# Tuning a minibinder against an SSI family proteinase inhibitor

The binder covers a patch of the target made of a β-strand, a short helical turn with the loop that follows it, and an arginine from another helix. This surface mixes exposed backbone, hydrophobic side chains, serines and positive charges. The target is an SSI family serine proteinase inhibitor from Saccharopolyspora rosea, and the binder is an 84-residue minibinder.

Target sequence: MSHRLTGRSVLMGITIIAGALSPGIAGAAPAAPAPTNLTLTVHQGADTRTAVLHCDPAGGDHPRATAACRELASIGGRLQELSSRRPERLCTMDYRPVTAQARGTWQGRPIKQSVSANNRCLLRARTGPVFDF

Starting binder: DSKVIAWYQLGKNTTIYLIQTEDDKYYFVEIGENGVKIEEVNIKLIPDTIIDLYVVRDEDEDEDYYILTSEDGKSQPIKKEKNQ

This is the structural model for those sequences.
Amino acid sequence: MSHRLTGRSVLMGITIIAGALSPGIAGAAPAAPAPTNLTLTVHQGADTRTAVLHCDPAGGDHPRATAACRELASIGGRLQELSSRRPERLCTMDYRPVTAQARGTWQGRPIKQSVSANNRCLLRARTGPVFDF
Amino acid sequence: DSKVIAWYQLGKNTTIYLIQTEDDKYYFVEIGENGVKIEEVNIKLIPDTIIDLYVVRDEDEDEDYYILTSEDGKSQPIKKEKNQ
Repeated sequence: MSHRLTGRSVLMGITIIAGALSPGIAGAAPAAPAPTNLTLTVHQGADTRTAVLHCDPAGGDHPRATAACRELASIGGRLQELSSRRPERLCTMDYRPVTAQARGTWQGRPIKQSVSANNRCLLRARTGPVFDF
Repeated sequence: DSKVIAWYQLGKNTTIYLIQTEDDKYYFVEIGENGVKIEEVNIKLIPDTIIDLYVVRDEDEDEDYYILTSEDGKSQPIKKEKNQ
């Protein structure tokens, strides 16, 4: 039995089988990234502030879009996973309630989440750059 | 004797407490206009380091989460049990 029974010339002929000569296999496009498009709102009394946030790439009219996108990526777009701490920062204890909401799409997944705080200082301590506008 | 670890004012009429009992069990106690709700919880953070308690609502899942935050920035989300 020849050690050439594997047919090296035949293997070169398998270019059809390998699909390397098939443009569809070699040119199979990766799926487009799932979109991230968020409308962020902060309500305080009669005041309403809104920012549009895009990610990958960071954009929209959010003044801290890159930092906000980075924060959201670290928590998978789930506000309950935020980790924020201001050990040397003191917030006043005034009661000026504020509610922040994220609504839209995070990497193709719909989200509608909100967080409330007794004032904007506490909101920022809890949410970092995401609602910093 | 029970010890209040943290608390959160949810609007004008509801206060949520995290308490530790003498047998080292932990409970959320919600006191509001419609009465008192008590839920035993497991705390993964070091209790003496807990500095904040607040709530996040996820409308897509129809869930509320208690968020505990420690002084080193770690957080533990705890899903609020739904009642009938």

All structures and binding effects here are model predictions, so experiments might show something different. Each candidate makes a mutation in the working design, meaning the best binder up to that point.

## 1. R57->Y

R57->Y probably binds more loosely than the working design, according to the model. Binder R57, on strand 5, pairs its backbone with that of target S114, whereas the tyrosine variant cannot be placed reliably. Tyrosine has the same backbone groups, so this contact does not explain the loss. Arginine stays.

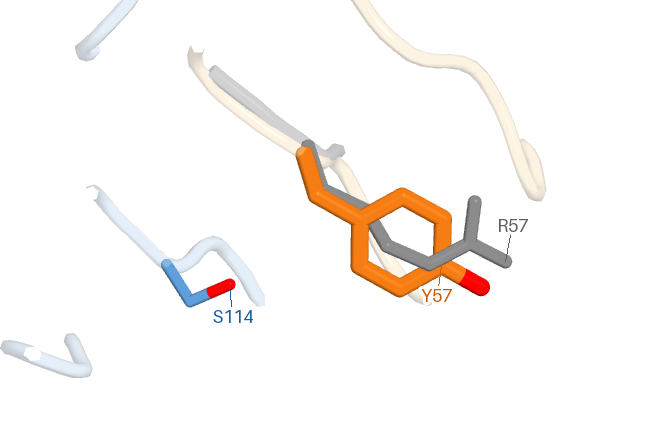
R57->Y beside target S114, with the old side chain in gray, the new one in orange and target residues in blue. Throughout, dashed lines are the polar contacts of just the one model drawn; some don't hold up in repeat predictions, and the text doesn't count them.

## 2. L53->P

The predicted outcome of L53->P is a large loss of binding. Binder L53, on strand 5, only grazes target R126, yet proline leaves no dependable complex. Proline lacks a backbone NH and may distort the strand, or the fold may need leucine's hydrophobic bulk. The mutation is dropped.

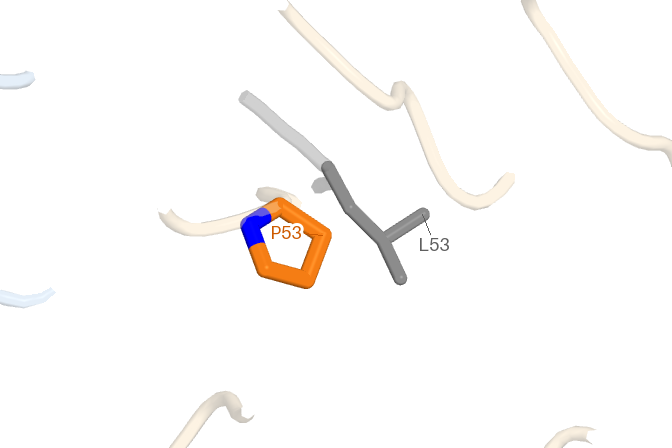
L53->P, with no target residue near enough to draw.

## 3. E71->V

E71->V appears inconsequential for predicted binding. Neither residue keeps a lasting target contact from this binder loop, which may be why removing the charge matters little. Glutamate remains.

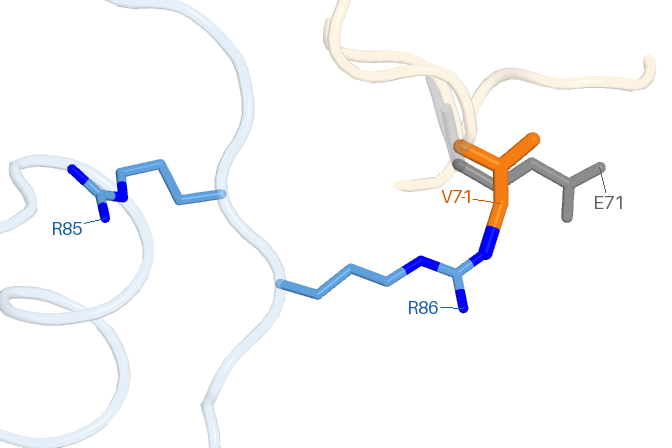
E71->V with target R85 and R86.

## 4. D52->Y

Relative to the working design, D52->Y is predicted to strongly disfavor complex formation. Binder D52, on strand 5, forms a salt bridge with target R126; with tyrosine, the binding arrangement becomes uncertain. A bulky, neutral ring probably fits poorly where a small carboxylate meets arginine. Aspartate is kept.

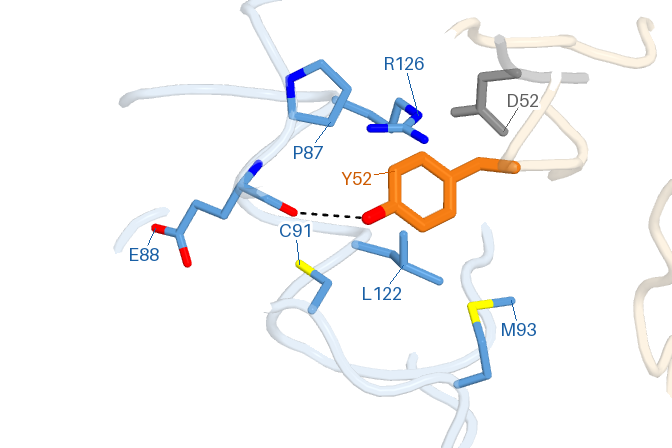
D52->Y among target residues including P87, M93, L122 and R126.

## 5. D60->E

Once D60->E is made, the binder is expected to grip the target more tightly than the working design does. Binder loop residue D60 packs against target I111 and K112 and hydrogen-bonds to their backbone. Glutamate gives up those bonds but extends the packing to target P110. Its extra methylene plausibly reaches more nonpolar surface while preserving the charge. E60 joins the working design.

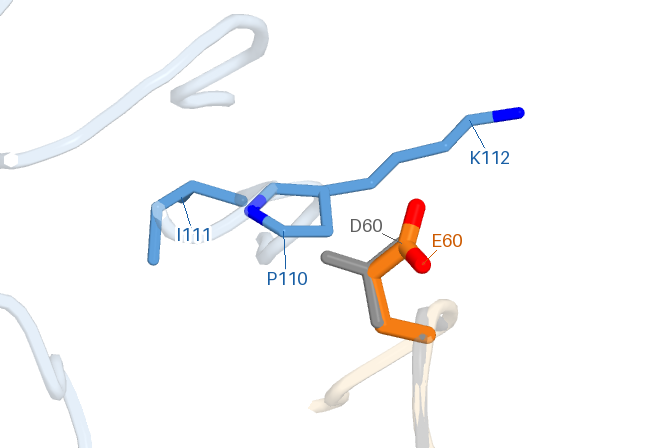
D60->E beside target P110, I111 and K112.

## 6. S75->D

S75->D versus the working design: much weaker predicted binding. Binder S75, on strand 7, hydrogen-bonds to the backbone of target L82. Aspartate instead lies against target S83 and S84, bonds to the S84 backbone and forms a salt bridge with target R126. Binder Y8, V55 and E71 also gain contacts, but binder D52 loses its own bridge to that arginine. The new carboxylate may compete with D52 and shift the interface, a reminder that added contacts need not help. Serine stays.

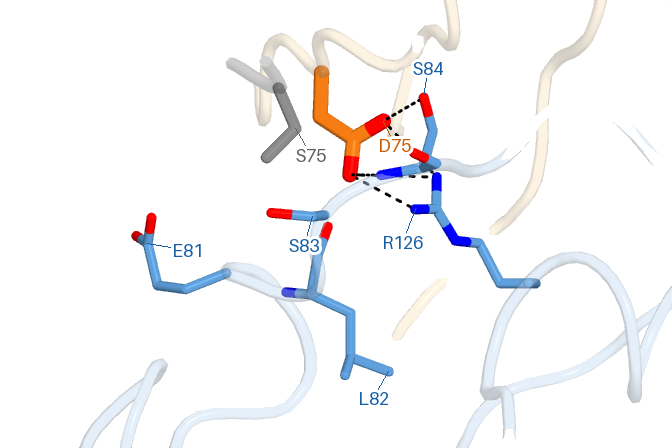
S75->D with target E81, L82, S83, S84 and R126.

## 7. Y54->F

Y54->F is flagged by the prediction as probably tighter than the working design. Either ring rests on target V115 and R126 from binder strand 5. With phenylalanine, binder D52 gains packing and a hydrogen bond with target S84, and binder T69 meets target S83, although binder E60 stops packing against target K112. Removing the hydroxyl may let the serine-bearing target loop settle closer. F54 is carried forward.

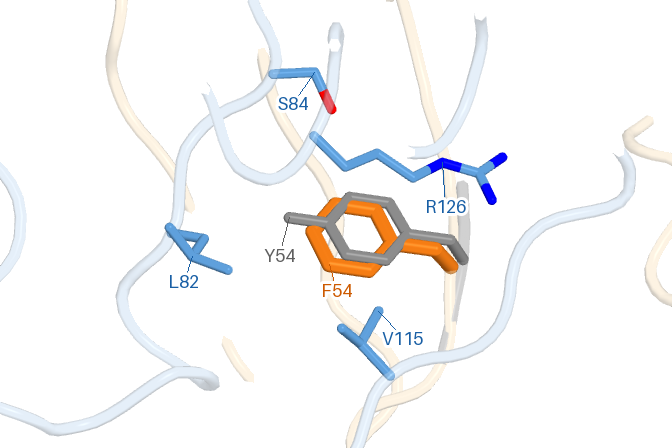
Y54->F with target L82, S84, V115 and R126.

## 8. L53->E

The outcome of L53->E is a steep loss of computed binding. Leucine's marginal contact with target R126 gives way to a complex too uncertain to interpret. If this side chain supports the binder's hydrophobic core, a charge would be costly there. Leucine is retained.

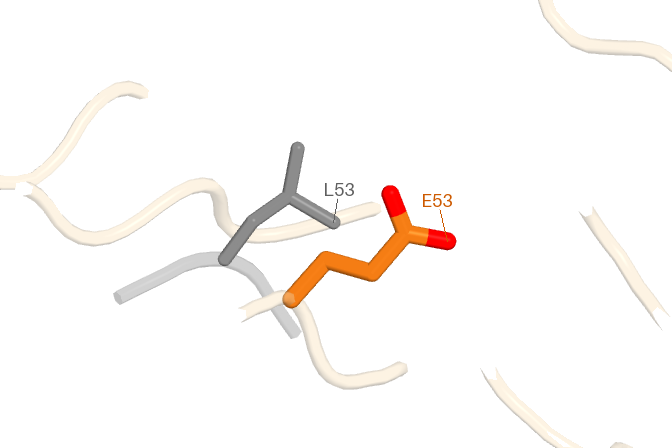
L53->E, with no target residue in drawing range.

## 9. A6->G

A6->G appears beneficial to modelled binding. Neither alanine nor glycine holds a steady target contact from binder strand 1, so the contacts do not explain the gain. An indirect adjustment of the binder's sheet is possible. G6 enters the working design.

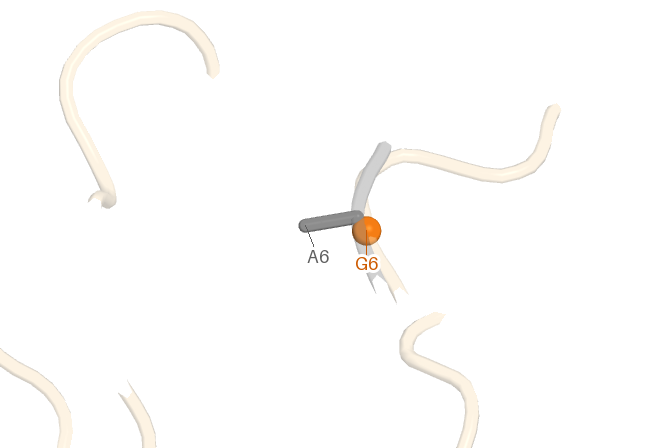
A6->G, with no target residue close enough to show.

## 10. L53->Q

Relative to the working design, L53->Q seems to greatly disfavor complex formation in the model. Glutamine brushes target R126 just as leucine does, but backbone hydrogen bonds disappear from binder Q9 to target N118 and from binder K74 to target S83. These scattered losses suggest that even an uncharged polar residue here alters the binder's shape. The candidate is set aside.

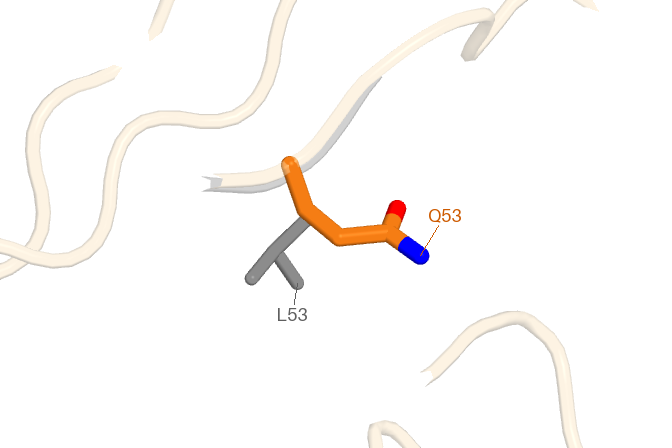
L53->Q, with the target too distant to draw.

## 11. F54->E

With F54->E, the binder is expected to grip far more loosely than the working design. The ring that covers target V115 and R126 is gone, and no reliable arrangement emerges. Glutamate could in principle pair with the arginine, but that apparently cannot replace aromatic packing. Phenylalanine stays.

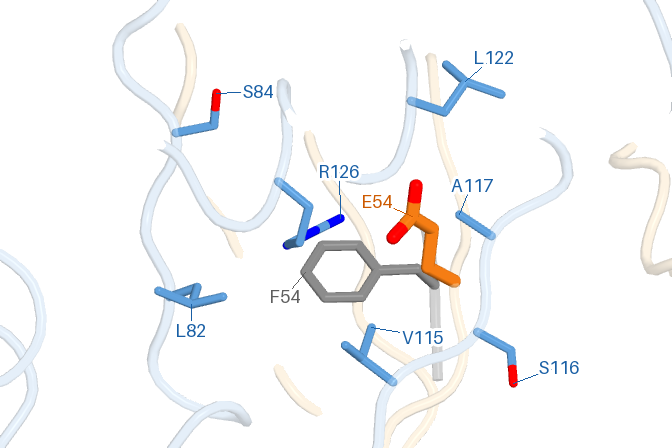
F54->E among target residues including L82, V115, L122 and R126.

## 12. E59->K

E59->K against the working design: far weaker computed binding. Binder loop residue E59 engages target K112 through backbone pairing, packing and a salt bridge. The lysine variant has no trustworthy placement, plausibly because the two positive side chains repel. The mutation is discarded.

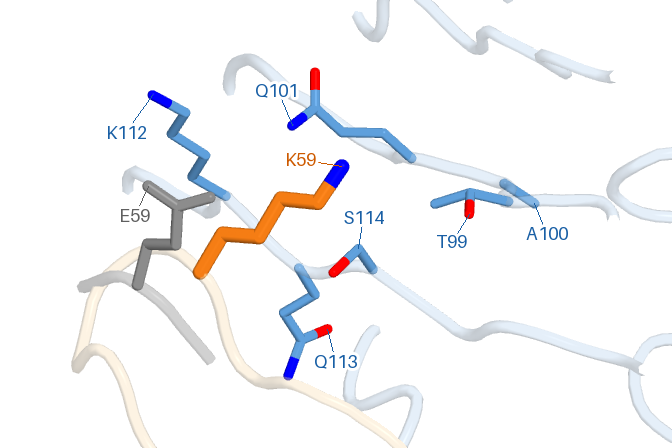
E59->K laid onto the earlier design's pose, with target residues including Q101, K112 and S114.

## 13. K12->R

K12->R is probably indistinguishable from the working design in predicted binding. Binder loop residue K12 leans on target Y95 and makes a backbone hydrogen bond to it; arginine keeps only the packing. Either long, positive side chain seems able to lie against the ring. Lysine remains.

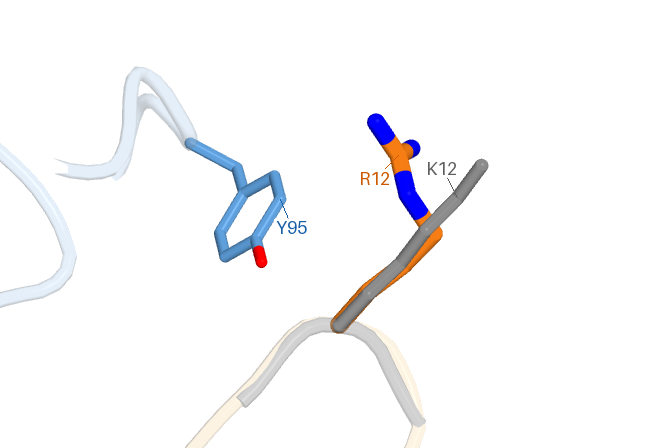
K12->R beside target Y95.

## 14. L53->S

The modelled outcome of L53->S is a major loss of binding. Serine turns a glancing contact with target R126 into a backbone hydrogen bond, but binder Q9 and K12 lose theirs to target N118 and Y95, respectively. As with proline, glutamate and glutamine, the likely cost is removing leucine's hydrophobic support for the fold. L53 stays.

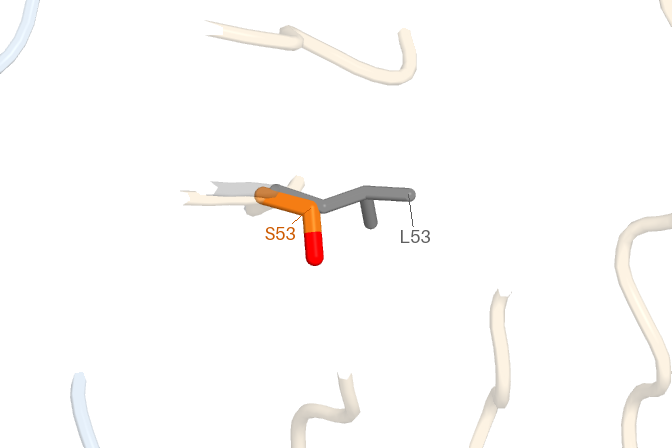
L53->S, with no target residue near enough to appear.

## 15. E59->D

E59->D appears to make no real difference to predicted binding. The shorter aspartate keeps the backbone pairing and packing with target K112 but loses the salt bridge. That bridge therefore looks dispensable, which suggests that E59->K suffers mainly from introducing a positive charge. Glutamate is retained.

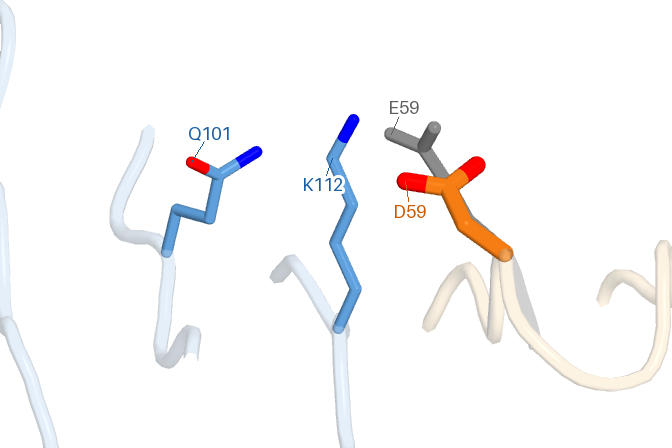
E59->D with target Q101 and K112.

## 16. E71->D

Relative to the working design, E71->D is predicted to leave complex formation essentially unaffected. Binder E71 now forms a salt bridge with target R86, which aspartate hardly reaches. Together with the earlier valine result, this suggests the loop position contributes little. E71 stays.

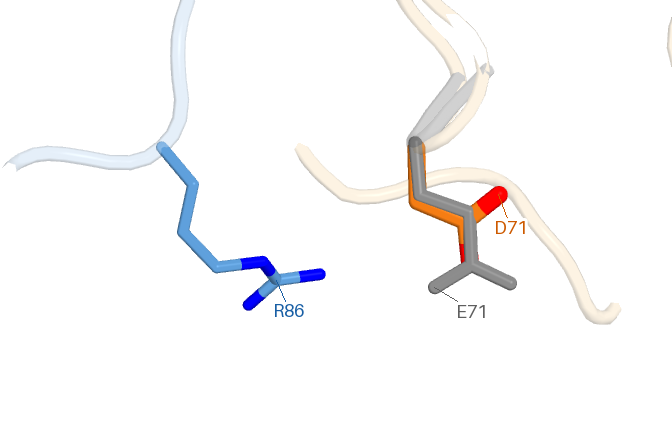
E71->D beside target R86.

## 17. V55->T

Once V55->T is made, the expected grip is about as tight as the working design's. On strand 5, both residues only skim target S114, V115 and S116, though with threonine binder I51 loses its packing against target R86. Threonine's similar size and β-branching probably preserve the strand. Valine is kept.

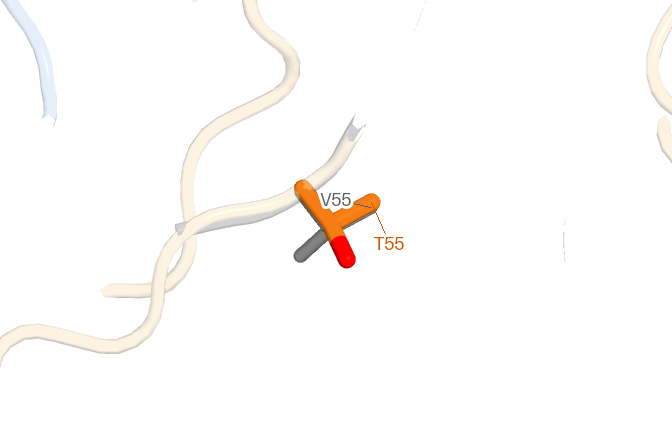
V55->T, with no target residue close enough to draw.

## 18. F54->D

F54->D versus the working design: much weaker in the prediction. Phenylalanine's packing against target V115 and R126 is removed, and the complex becomes poorly defined. As with glutamate, an acid seems a poor substitute for a broad ring on this partly hydrophobic surface. The mutation is dropped.

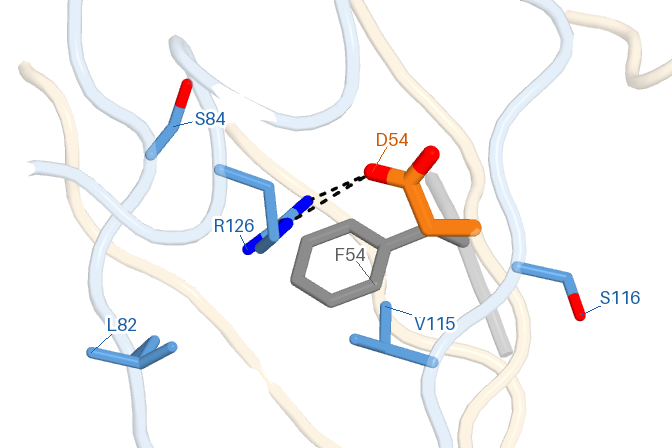
F54->D with target L82, S84, V115, S116 and R126.

## The resulting design

The best design overall carries A6->G + Y54->F + D60->E, and is predicted to bind far better than the start, with a confidently modelled interface.

Final binder: DSKVIGWYQLGKNTTIYLIQTEDDKYYFVEIGENGVKIEEVNIKLIPDTIIDLFVVRDEEEDEDYYILTSEDGKSQPIKKEKNQ

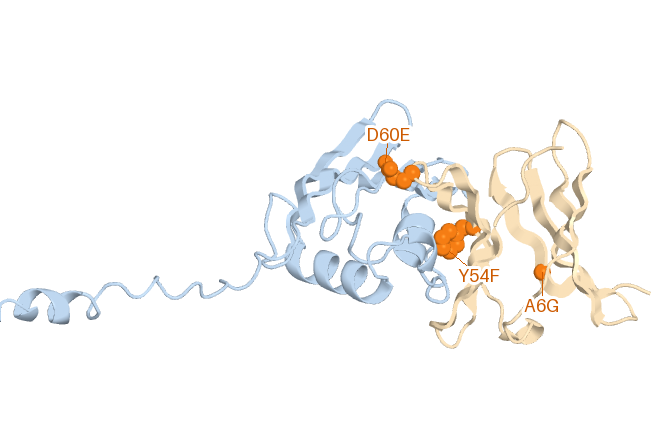
The whole final complex, with the target in pale blue, the binder in pale orange and the side chains that differ from the start as orange spheres.

## What this target wants from a binder

The predictions favor a hydrophobic center: an aromatic ring at binder position 54, preferably phenylalanine, against target V115 and R126. Nearby, they favor aspartate at binder 52 for target R126, and serine at binder 75 for the backbone of target L82. In the binder loop, either acid at 59 suits target K112, while glutamate at 60 reaches target P110 and I111.

Binder V56 packs against target L79, Q80 and V115, and binder Y65, I67 and P77 gather around target Q80, though these positions are untested. Binder 57 pairs with the target strand and fares better as arginine than tyrosine. Leucine at binder 53 and glycine at binder 6 are favored despite little or no target contact, while binder 12, 55 and 71 tolerate the substitutions tried.

On the binder, the predictions argue against proline or polar residues at 53, acids at 54, tyrosine at 52, lysine at 59, and an aspartate at 75 that could compete for target R126.